Reshaping a nanobody against XisI

The nanobody covers a surface of XisI, a protein from Cuspidothrix issatschenkoi, where loops meet short stretches of strand and helix, mixing acidic, polar and aromatic side chains.

Target sequence: MDRIETYRNMIRNALKSYLDISYANANIRNRAAFDSESDQYLIISEGWAEKKHLHSCLIHIEIINGKVWIQCDNTEYGVANELMQSGIPKEDIVLGFHEPNVRQYTGFAVA

Starting nanobody: EVQLVESGGGVVQPGGSLRLSCVASRIKFSLFHVAWYRQTPGNQRDWLATIYTQRPQIYADSVKGRFTVSRDNAKNTVYLQMNSLRPEDTALYYCRDLLRGYWGQGTLVTVSS

A model of the two together, with the target as the first chain:
Amino acid sequence: MDRIETYRNMIRNALKSYLDISYANANIRNRAAFDSESDQYLIISEGWAEKKHLHSCLIHIEIINGKVWIQCDNTEYGVANELMQSGIPKEDIVLGFHEPNVRQYTGFAVA
Amino acid sequence: EVQLVESGGGVVQPGGSLRLSCVASRIKFSLFHVAWYRQTPGNQRDWLATIYTQRPQIYADSVKGRFTVSRDNAKNTVYLQMNSLRPEDTALYYCRDLLRGYWGQGTLVTVSS
């Protein structure tokens, strides 16, 4: 299994754990959308609190030029930490939710 | 929705200290990745610091050693402690929820004698 397919598996496995999260005050659930052809991996939180439609991205990961870009991470632990613990090296992870000039301070890849 | 409100700004003499607060609370979950910015008239907002839940905080070179970001999860609040303030720190200070892109309204800090 090549390096990128290994990363795809690690991403899918890490994100599946968020599908079991329950929200105490609403009919809200997490939904996965994984597309290996475009390398888009999303967890969407959606549902209703009374008359209010709640819809937001919990996690958005892409693979771009052989690196794992975290474009959105609304988790307490941090999905970057989880991916590193699964074996993705820091130099292959980009915190894409930071503007470019901030990324040099994060300890992850800049691009 | 998450809504951010900054507070704690004011007028302080050079060398003084201020602590700014950023509150985000609506749905019961933790505030995770928050950054502080500042803006002077006619300029873009400058990044100052970012706090995470499970990673070391990071700082811009211009404030490293003088500013400290921290959090109190029980109050769903993030703080910016500003020490050794200088006149060039005079600005409108914003917090930002990095995940949803929300900004606060800003709190004014003026450093002058």

Every structure here, like every gain, loss or tie, is a computational estimate rather than a measurement. Numbering runs sequentially along each chain and follows no antibody scheme. Each candidate makes replacements in the best binder so far, called the template, and is compared with it.

Problem: What happens with H33N in CDR1 and R55G in CDR2?

Solution: The candidate ranks far worse. In the template, H33 hydrogen-bonds to the backbone of target D73 and rests on F97, while R55 bonds to the backbone of target T106 and lies against F108. The candidate cannot be placed reliably, and neither replacement can be blamed alone.

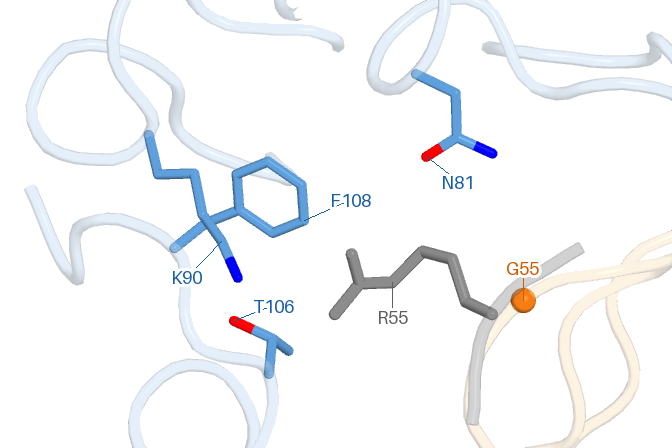
R55G overlaid on the template's pose, with the old side chain gray, the new one orange and target N81, K90, T106 and F108 blue. The close-ups each come from a single predicted structure, whose polar contacts are dashed; the description keeps to bonds found in a majority of the models.

Problem: How does R100S in CDR3 fare?

Solution: The ranking hardly moves. The arginine only grazes target S56 and N74, and serine makes no lasting contact, so there seems little to lose. The template stays.

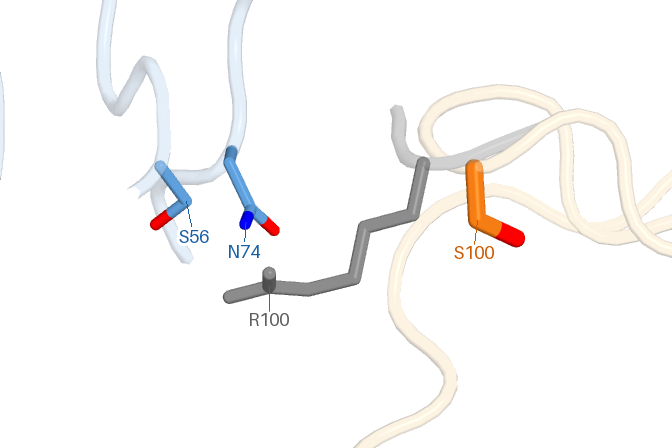
R100S beside target S56 and N74.

Problem: What does L98E in CDR3 do?

Solution: It comes out behind in the prediction. Leucine only brushes target F97 and H98, yet the glutamate version has no dependable pose. A charge may be unwelcome beside these rings, though such light contacts do not settle the cause.

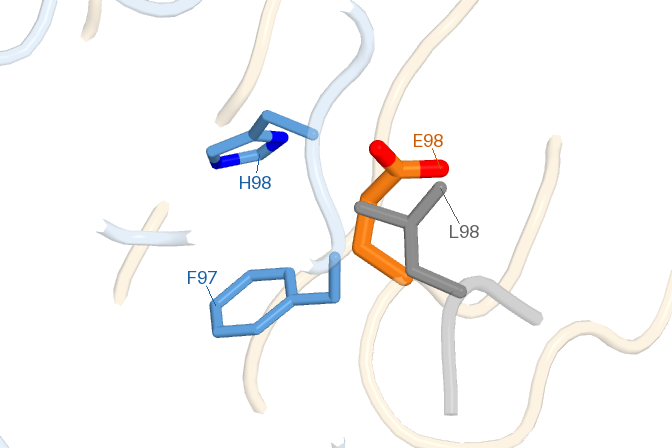
L98E beside target F97 and H98.

Problem: What follows from I58K in CDR2?

Solution: The modelled interface deteriorates sharply. Isoleucine nestles against target Y105 and T106, whereas the lysine candidate finds no convincing placement. A flexible, charged chain is probably a poor substitute for compact hydrophobic packing.

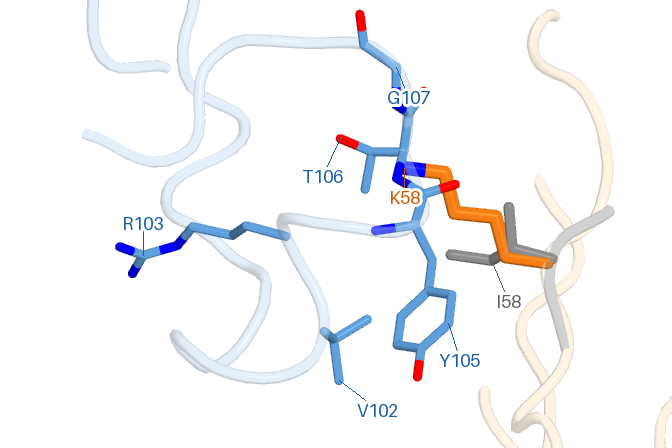
I58K overlaid on the template's pose, near target V102, Y105 and T106.

Problem: How does S30E in CDR1 compare?

Solution: It is about level with the template and is not kept. Neither serine nor glutamate touches the target consistently, which likely explains the indifference.

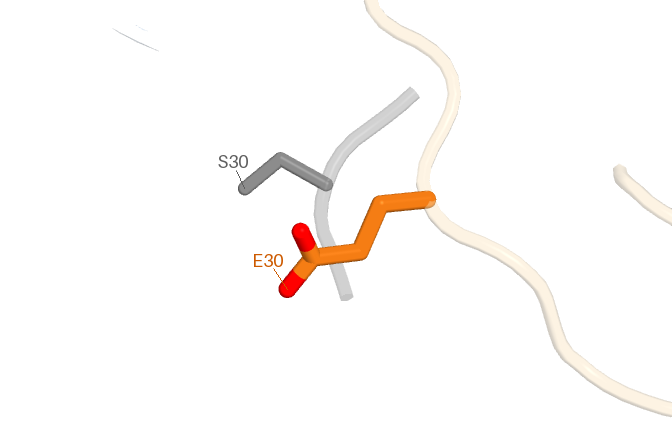
S30E, with the old binder overlaid on the new pose and no target residue near enough to draw.

Problem: What comes of pairing Y52S in CDR2 with L99S in CDR3?

Solution: The pair ranks better and enters the template. Serine 52 gives up the tyrosine's packing against target F97 and H98 and its hydrogen bond to H98. Serine 99 trades the leucine's packing against target D73 and N74 for a hydrogen bond to the D73 backbone.

The binder also shifts: its T53 leaves target E76 for Y77, G78 and N81, and its Q54 leaves Y77. Smaller side chains may permit a better seating, but the credit cannot be divided between them.

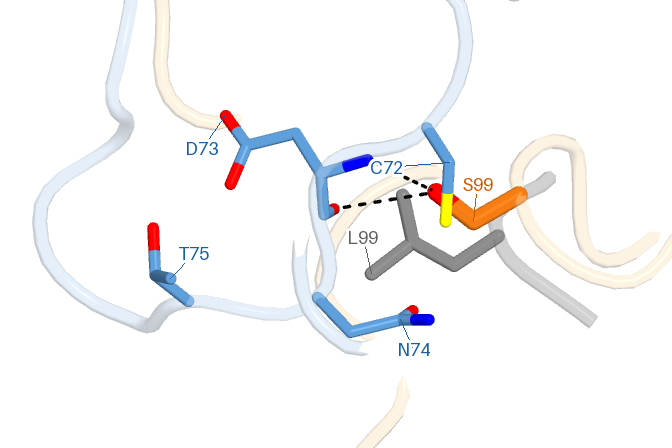
L99S beside target C72, D73, N74 and T75.

Problem: What about F32Y in CDR1 with S99A in CDR3?

Solution: The prediction is essentially unchanged, and neither is kept. Tyrosine covers target N74, T75 and E76 just as phenylalanine does. Alanine loses the serine's bond to target D73 and merely skims C72 and N74. That bond appears dispensable, unless the replacements offset each other.

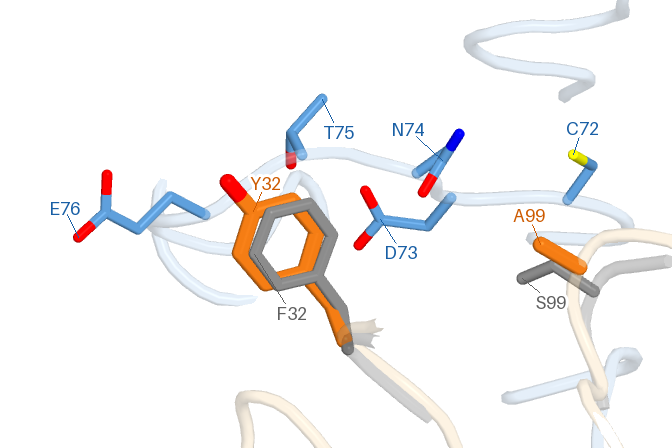
F32Y and S99A with target C72 through E76.

Problem: What is the effect of G101Q in CDR3?

Solution: The modelled interface improves, and Q101 is carried forward. Glycine has no regular partner, while glutamine hydrogen-bonds to the backbone of target F97. Its long, polar side chain plausibly supplies an extra anchor. Binder S99 also settles against target N74, while binder Q54 loses touch with A80.

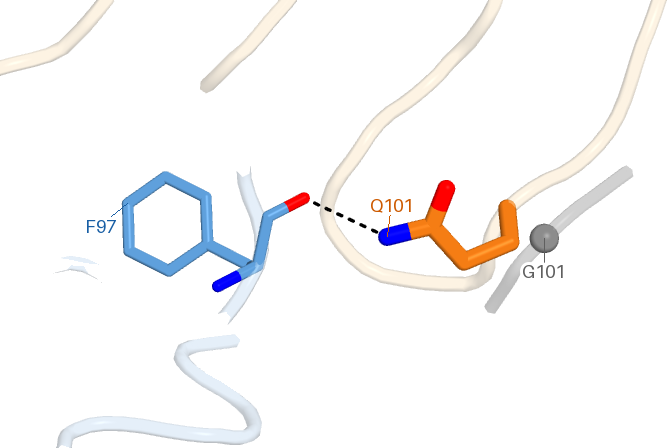
G101Q beside target F97.

Problem: How does H33R in CDR1 fare?

Solution: It is superior by the score and becomes the template. Histidine bonds to the backbone of target D73. Arginine instead forms a salt bridge with that residue's side chain, bonds to the T75 backbone and still lies against F97. Its reach and positive charge seem well matched to this acidic spot. Binder T53 meanwhile returns from target Y77 and G78 to E76.

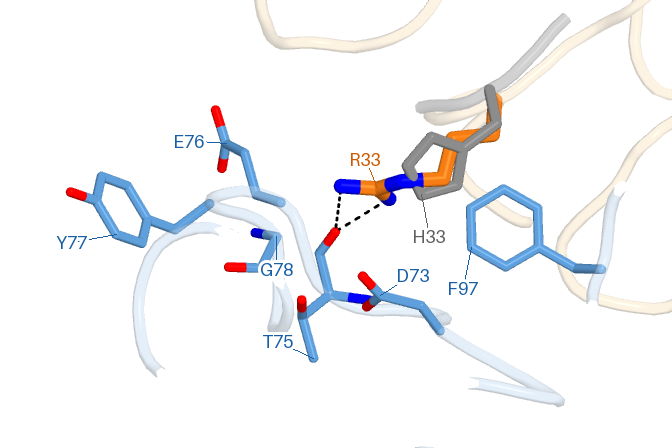
H33R near target D73, T75, E76 and F97.

Problem: What does R33E do at the same position?

Solution: The candidate falls far behind in the prediction, with no trustworthy pose. Glutamate cannot reproduce the arginine's salt bridge to target D73 or its bond to the T75 backbone, and probably repels D73.

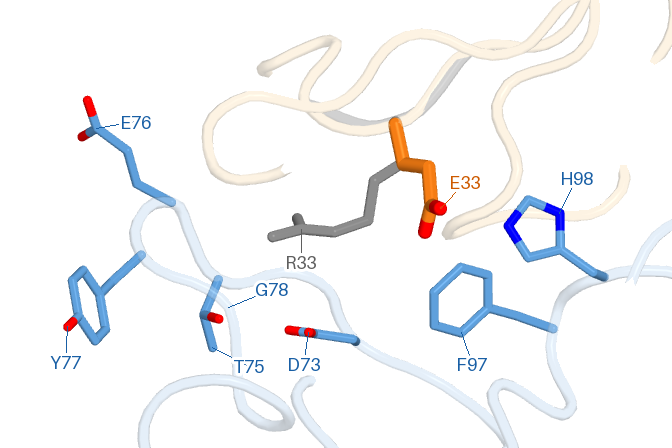
R33E overlaid on the template's pose, near target D73, T75 and F97.

Problem: How does R100T in CDR3 compare?

Solution: The two rank about equally, so arginine stays. In this template R100 hydrogen-bonds to target S56, and threonine holds no contact. Binder T53 moves from target E76 to Y77, and binder R33 adds packing against D73. As with serine earlier, the arginine seems to contribute little.

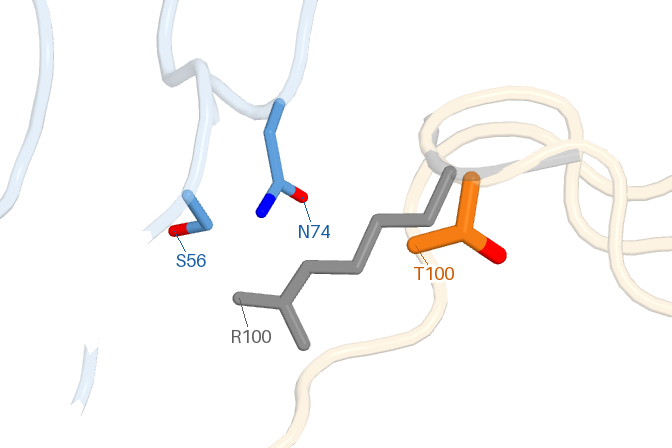
R100T beside target S56 and N74.

Problem: What happens with I58Y in CDR2?

Solution: It is inferior by the score. Tyrosine keeps the isoleucine's contacts with target Y105 and T106 and even adds a hydrogen bond to the T106 backbone, so the contacts do not explain the loss. Taken with the lysine result, it suggests a preference for a compact, nonpolar side chain.

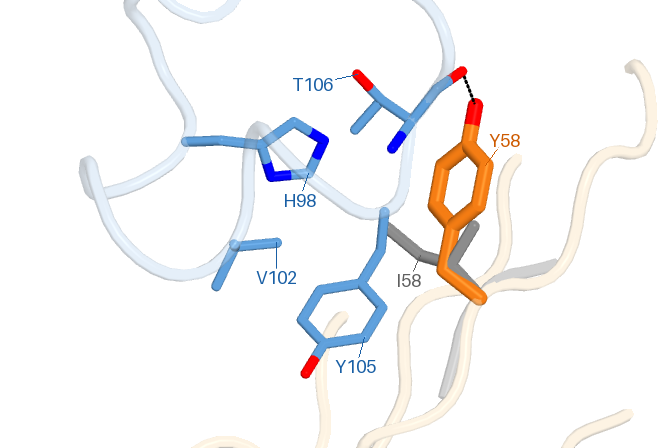
I58Y near target H98, V102, Y105 and T106.

Problem: What follows from Q54R in CDR2?

Solution: The modelled interaction gets stronger, and R54 joins the template. Glutamine simply leans on target N81. Arginine forms a salt bridge with E76, lies along Y77 and bonds to N81 through its own backbone. Engaging more of this target loop is the likely benefit.

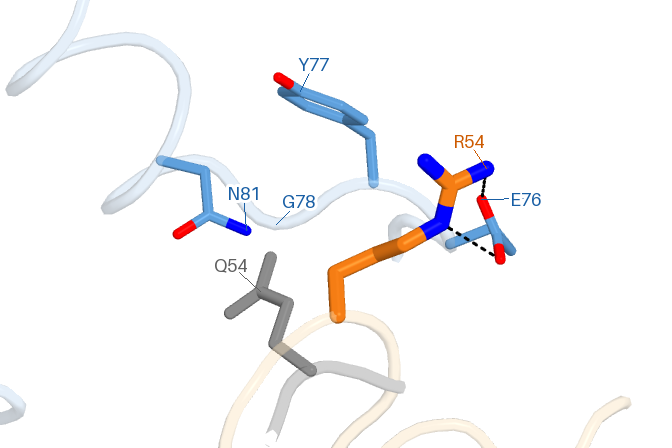
Q54R near target E76, Y77, G78 and N81.

Problem: What does L98E in CDR3 do in the present template?

Solution: It ranks far worse. Leucine now sits against target F97, and glutamate keeps no stable contact. Binder R33 also loses its salt bridge to target D73 and its bond to T75, bonding to the D73 backbone instead. The leucine may both cover F97 and help keep R33 in position.

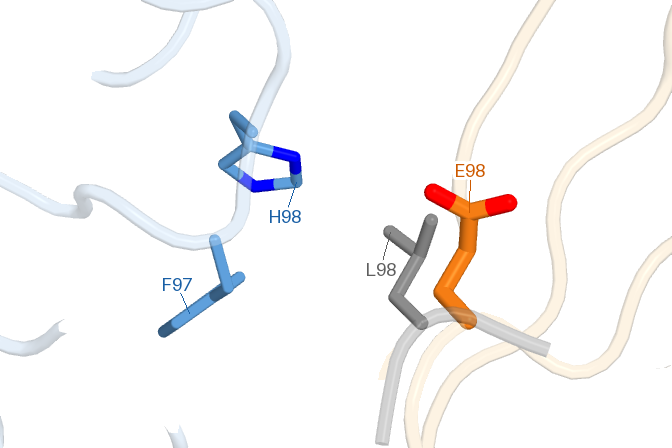
L98E with target F97 and H98.

Problem: How does R33L in CDR1 fare?

Solution: The modelled interface deteriorates greatly, and no reliable pose emerges. Leucine could in principle cover target F97, but it cannot make the arginine's polar links to D73 and T75. Hydrophobic bulk alone appears insufficient here.

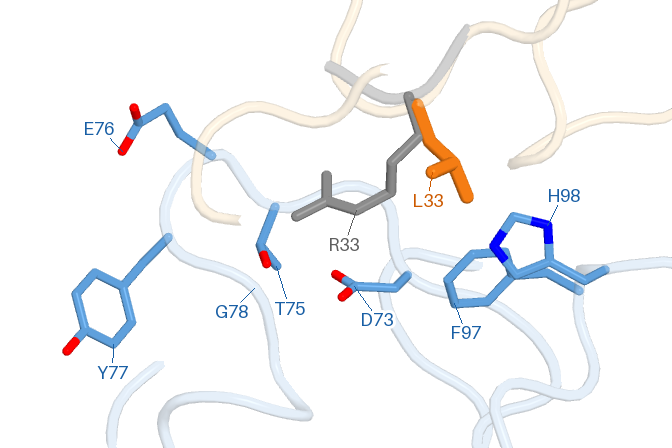
R33L overlaid on the template's pose, near target D73, T75 and F97.

Problem: What is the effect of T53R in CDR2?

Solution: The modelled interaction gets weaker. Threonine touches target E76 and bonds to its backbone. The new arginine forms a salt bridge with E76, but binder R54 loses its own bridge and its bond to N81, and binder S99 loses a bond to N74. The adjacent arginines may be competing for one carboxylate.

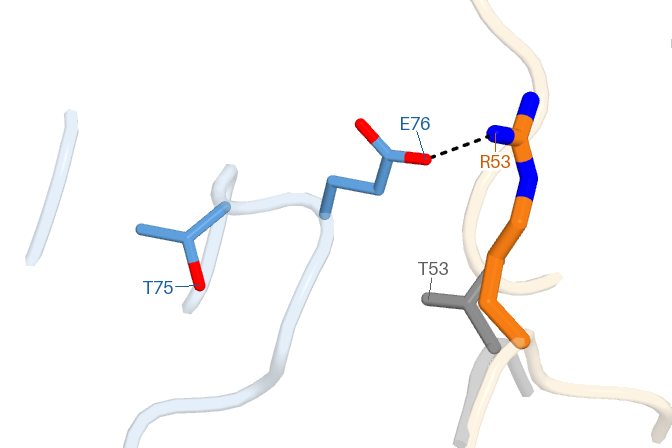
T53R beside target T75 and E76.

Problem: What comes of R33S in CDR1 with R96H in CDR3?

Solution: The candidate is far inferior by the score and cannot be positioned with confidence. In the template, R96 has only a glancing contact with target E99, whereas R33 engages D73, T75 and F97. Earlier results make the loss of R33 a plausible cause, but this pair does not isolate it.

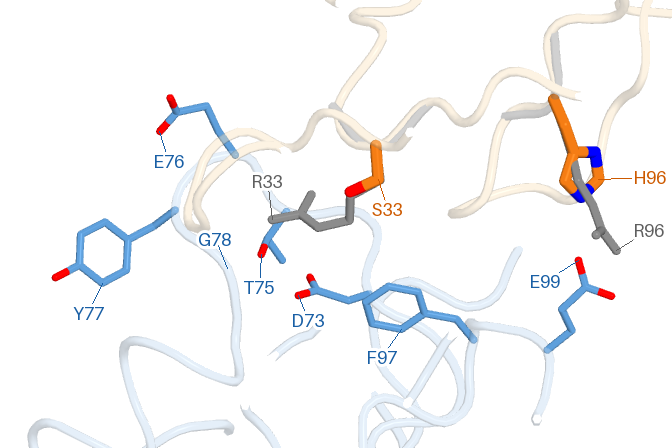
R33S and R96H overlaid on the template's pose, near target D73, T75, F97 and E99.

Problem: What does T53G in CDR2 do?

Solution: It comes out far behind in the prediction. Glycine loses the threonine's bond to target E76 and scarcely reaches that residue. Binder R54 again loses its links to E76 and N81, and binder F32 leaves N74. A new salt bridge from binder R96 to target E99 does not compensate. Threonine probably helps hold the loop in shape for its neighbor.

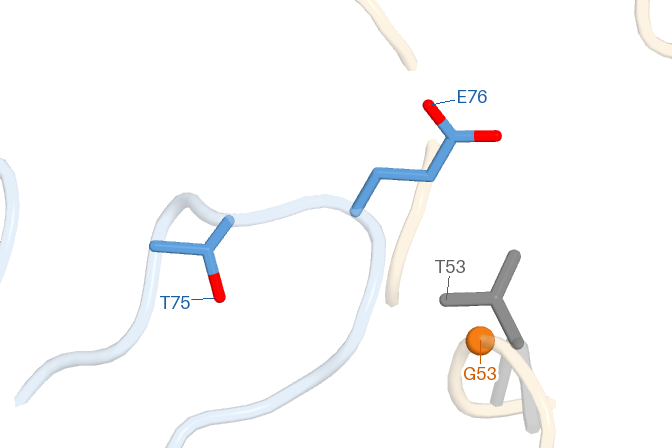
T53G beside target T75 and E76.

Problem: How does R54H in CDR2 compare?

Solution: The result is a near tie, and the template stands. Histidine replaces the salt bridge to target E76 with a hydrogen bond and packing, and keeps the Y77 and N81 contacts, although binder T53 no longer packs against E76. Reaching these partners seems to matter more than carrying a full charge.

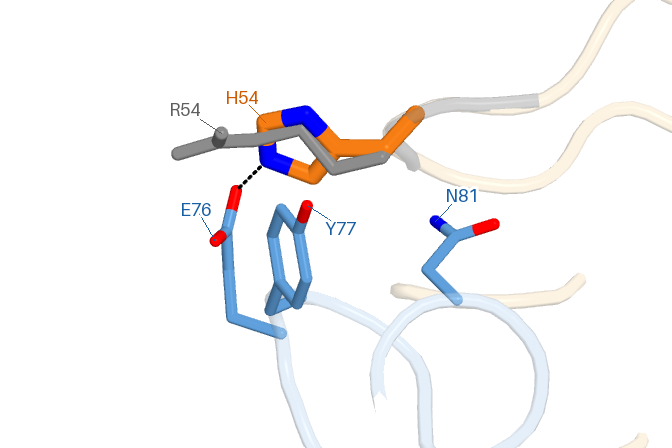
R54H near target E76, Y77 and N81.

The best design overall carries H33R, Y52S, Q54R, L99S and G101Q. It ranks far better than the start, and its interface is predicted with confidence.

Final nanobody: EVQLVESGGGVVQPGGSLRLSCVASRIKFSLFRVAWYRQTPGNQRDWLATISTRRPQIYADSVKGRFTVSRDNAKNTVYLQMNSLRPEDTALYYCRDLSRQYWGQGTLVTVSS

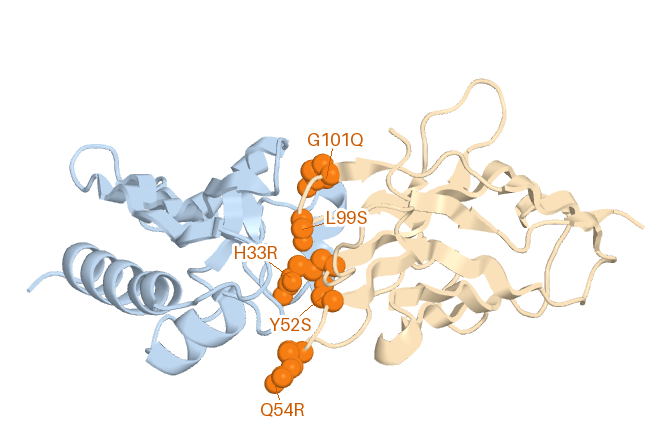
The final complex, with the target pale blue, the binder pale orange and side chains that differ from the start as orange spheres.

Against this target, the predictions favor a binder that engages the acidic residues D73 and E76 while covering the nearby aromatic rings. Binder position 33 does best with arginine, which reaches target D73, T75 and F97 at once. Position 54 suits arginine or histidine, contacting target E76, Y77 and N81, with threonine beside it at 53. Nonpolar side chains are favored at 58, where isoleucine meets target Y105 and T106, and at 98, where leucine meets F97. Glutamine at 101 adds a bond to the target backbone, and serines at 52 and 99 are favored as a pair.

The rest of the modelled interface includes an aromatic ring at binder position 32, R55 against target N81 and F108, and the framework residues Y37, W47 and T50, none of them varied alone. Positions 30 and 100 tolerate the replacements tried. The predictions argue against glutamate at 33 or 98, leucine at 33, lysine or tyrosine at 58, and glycine or arginine at 53, where an added salt bridge comes at the cost of a neighbor's contacts.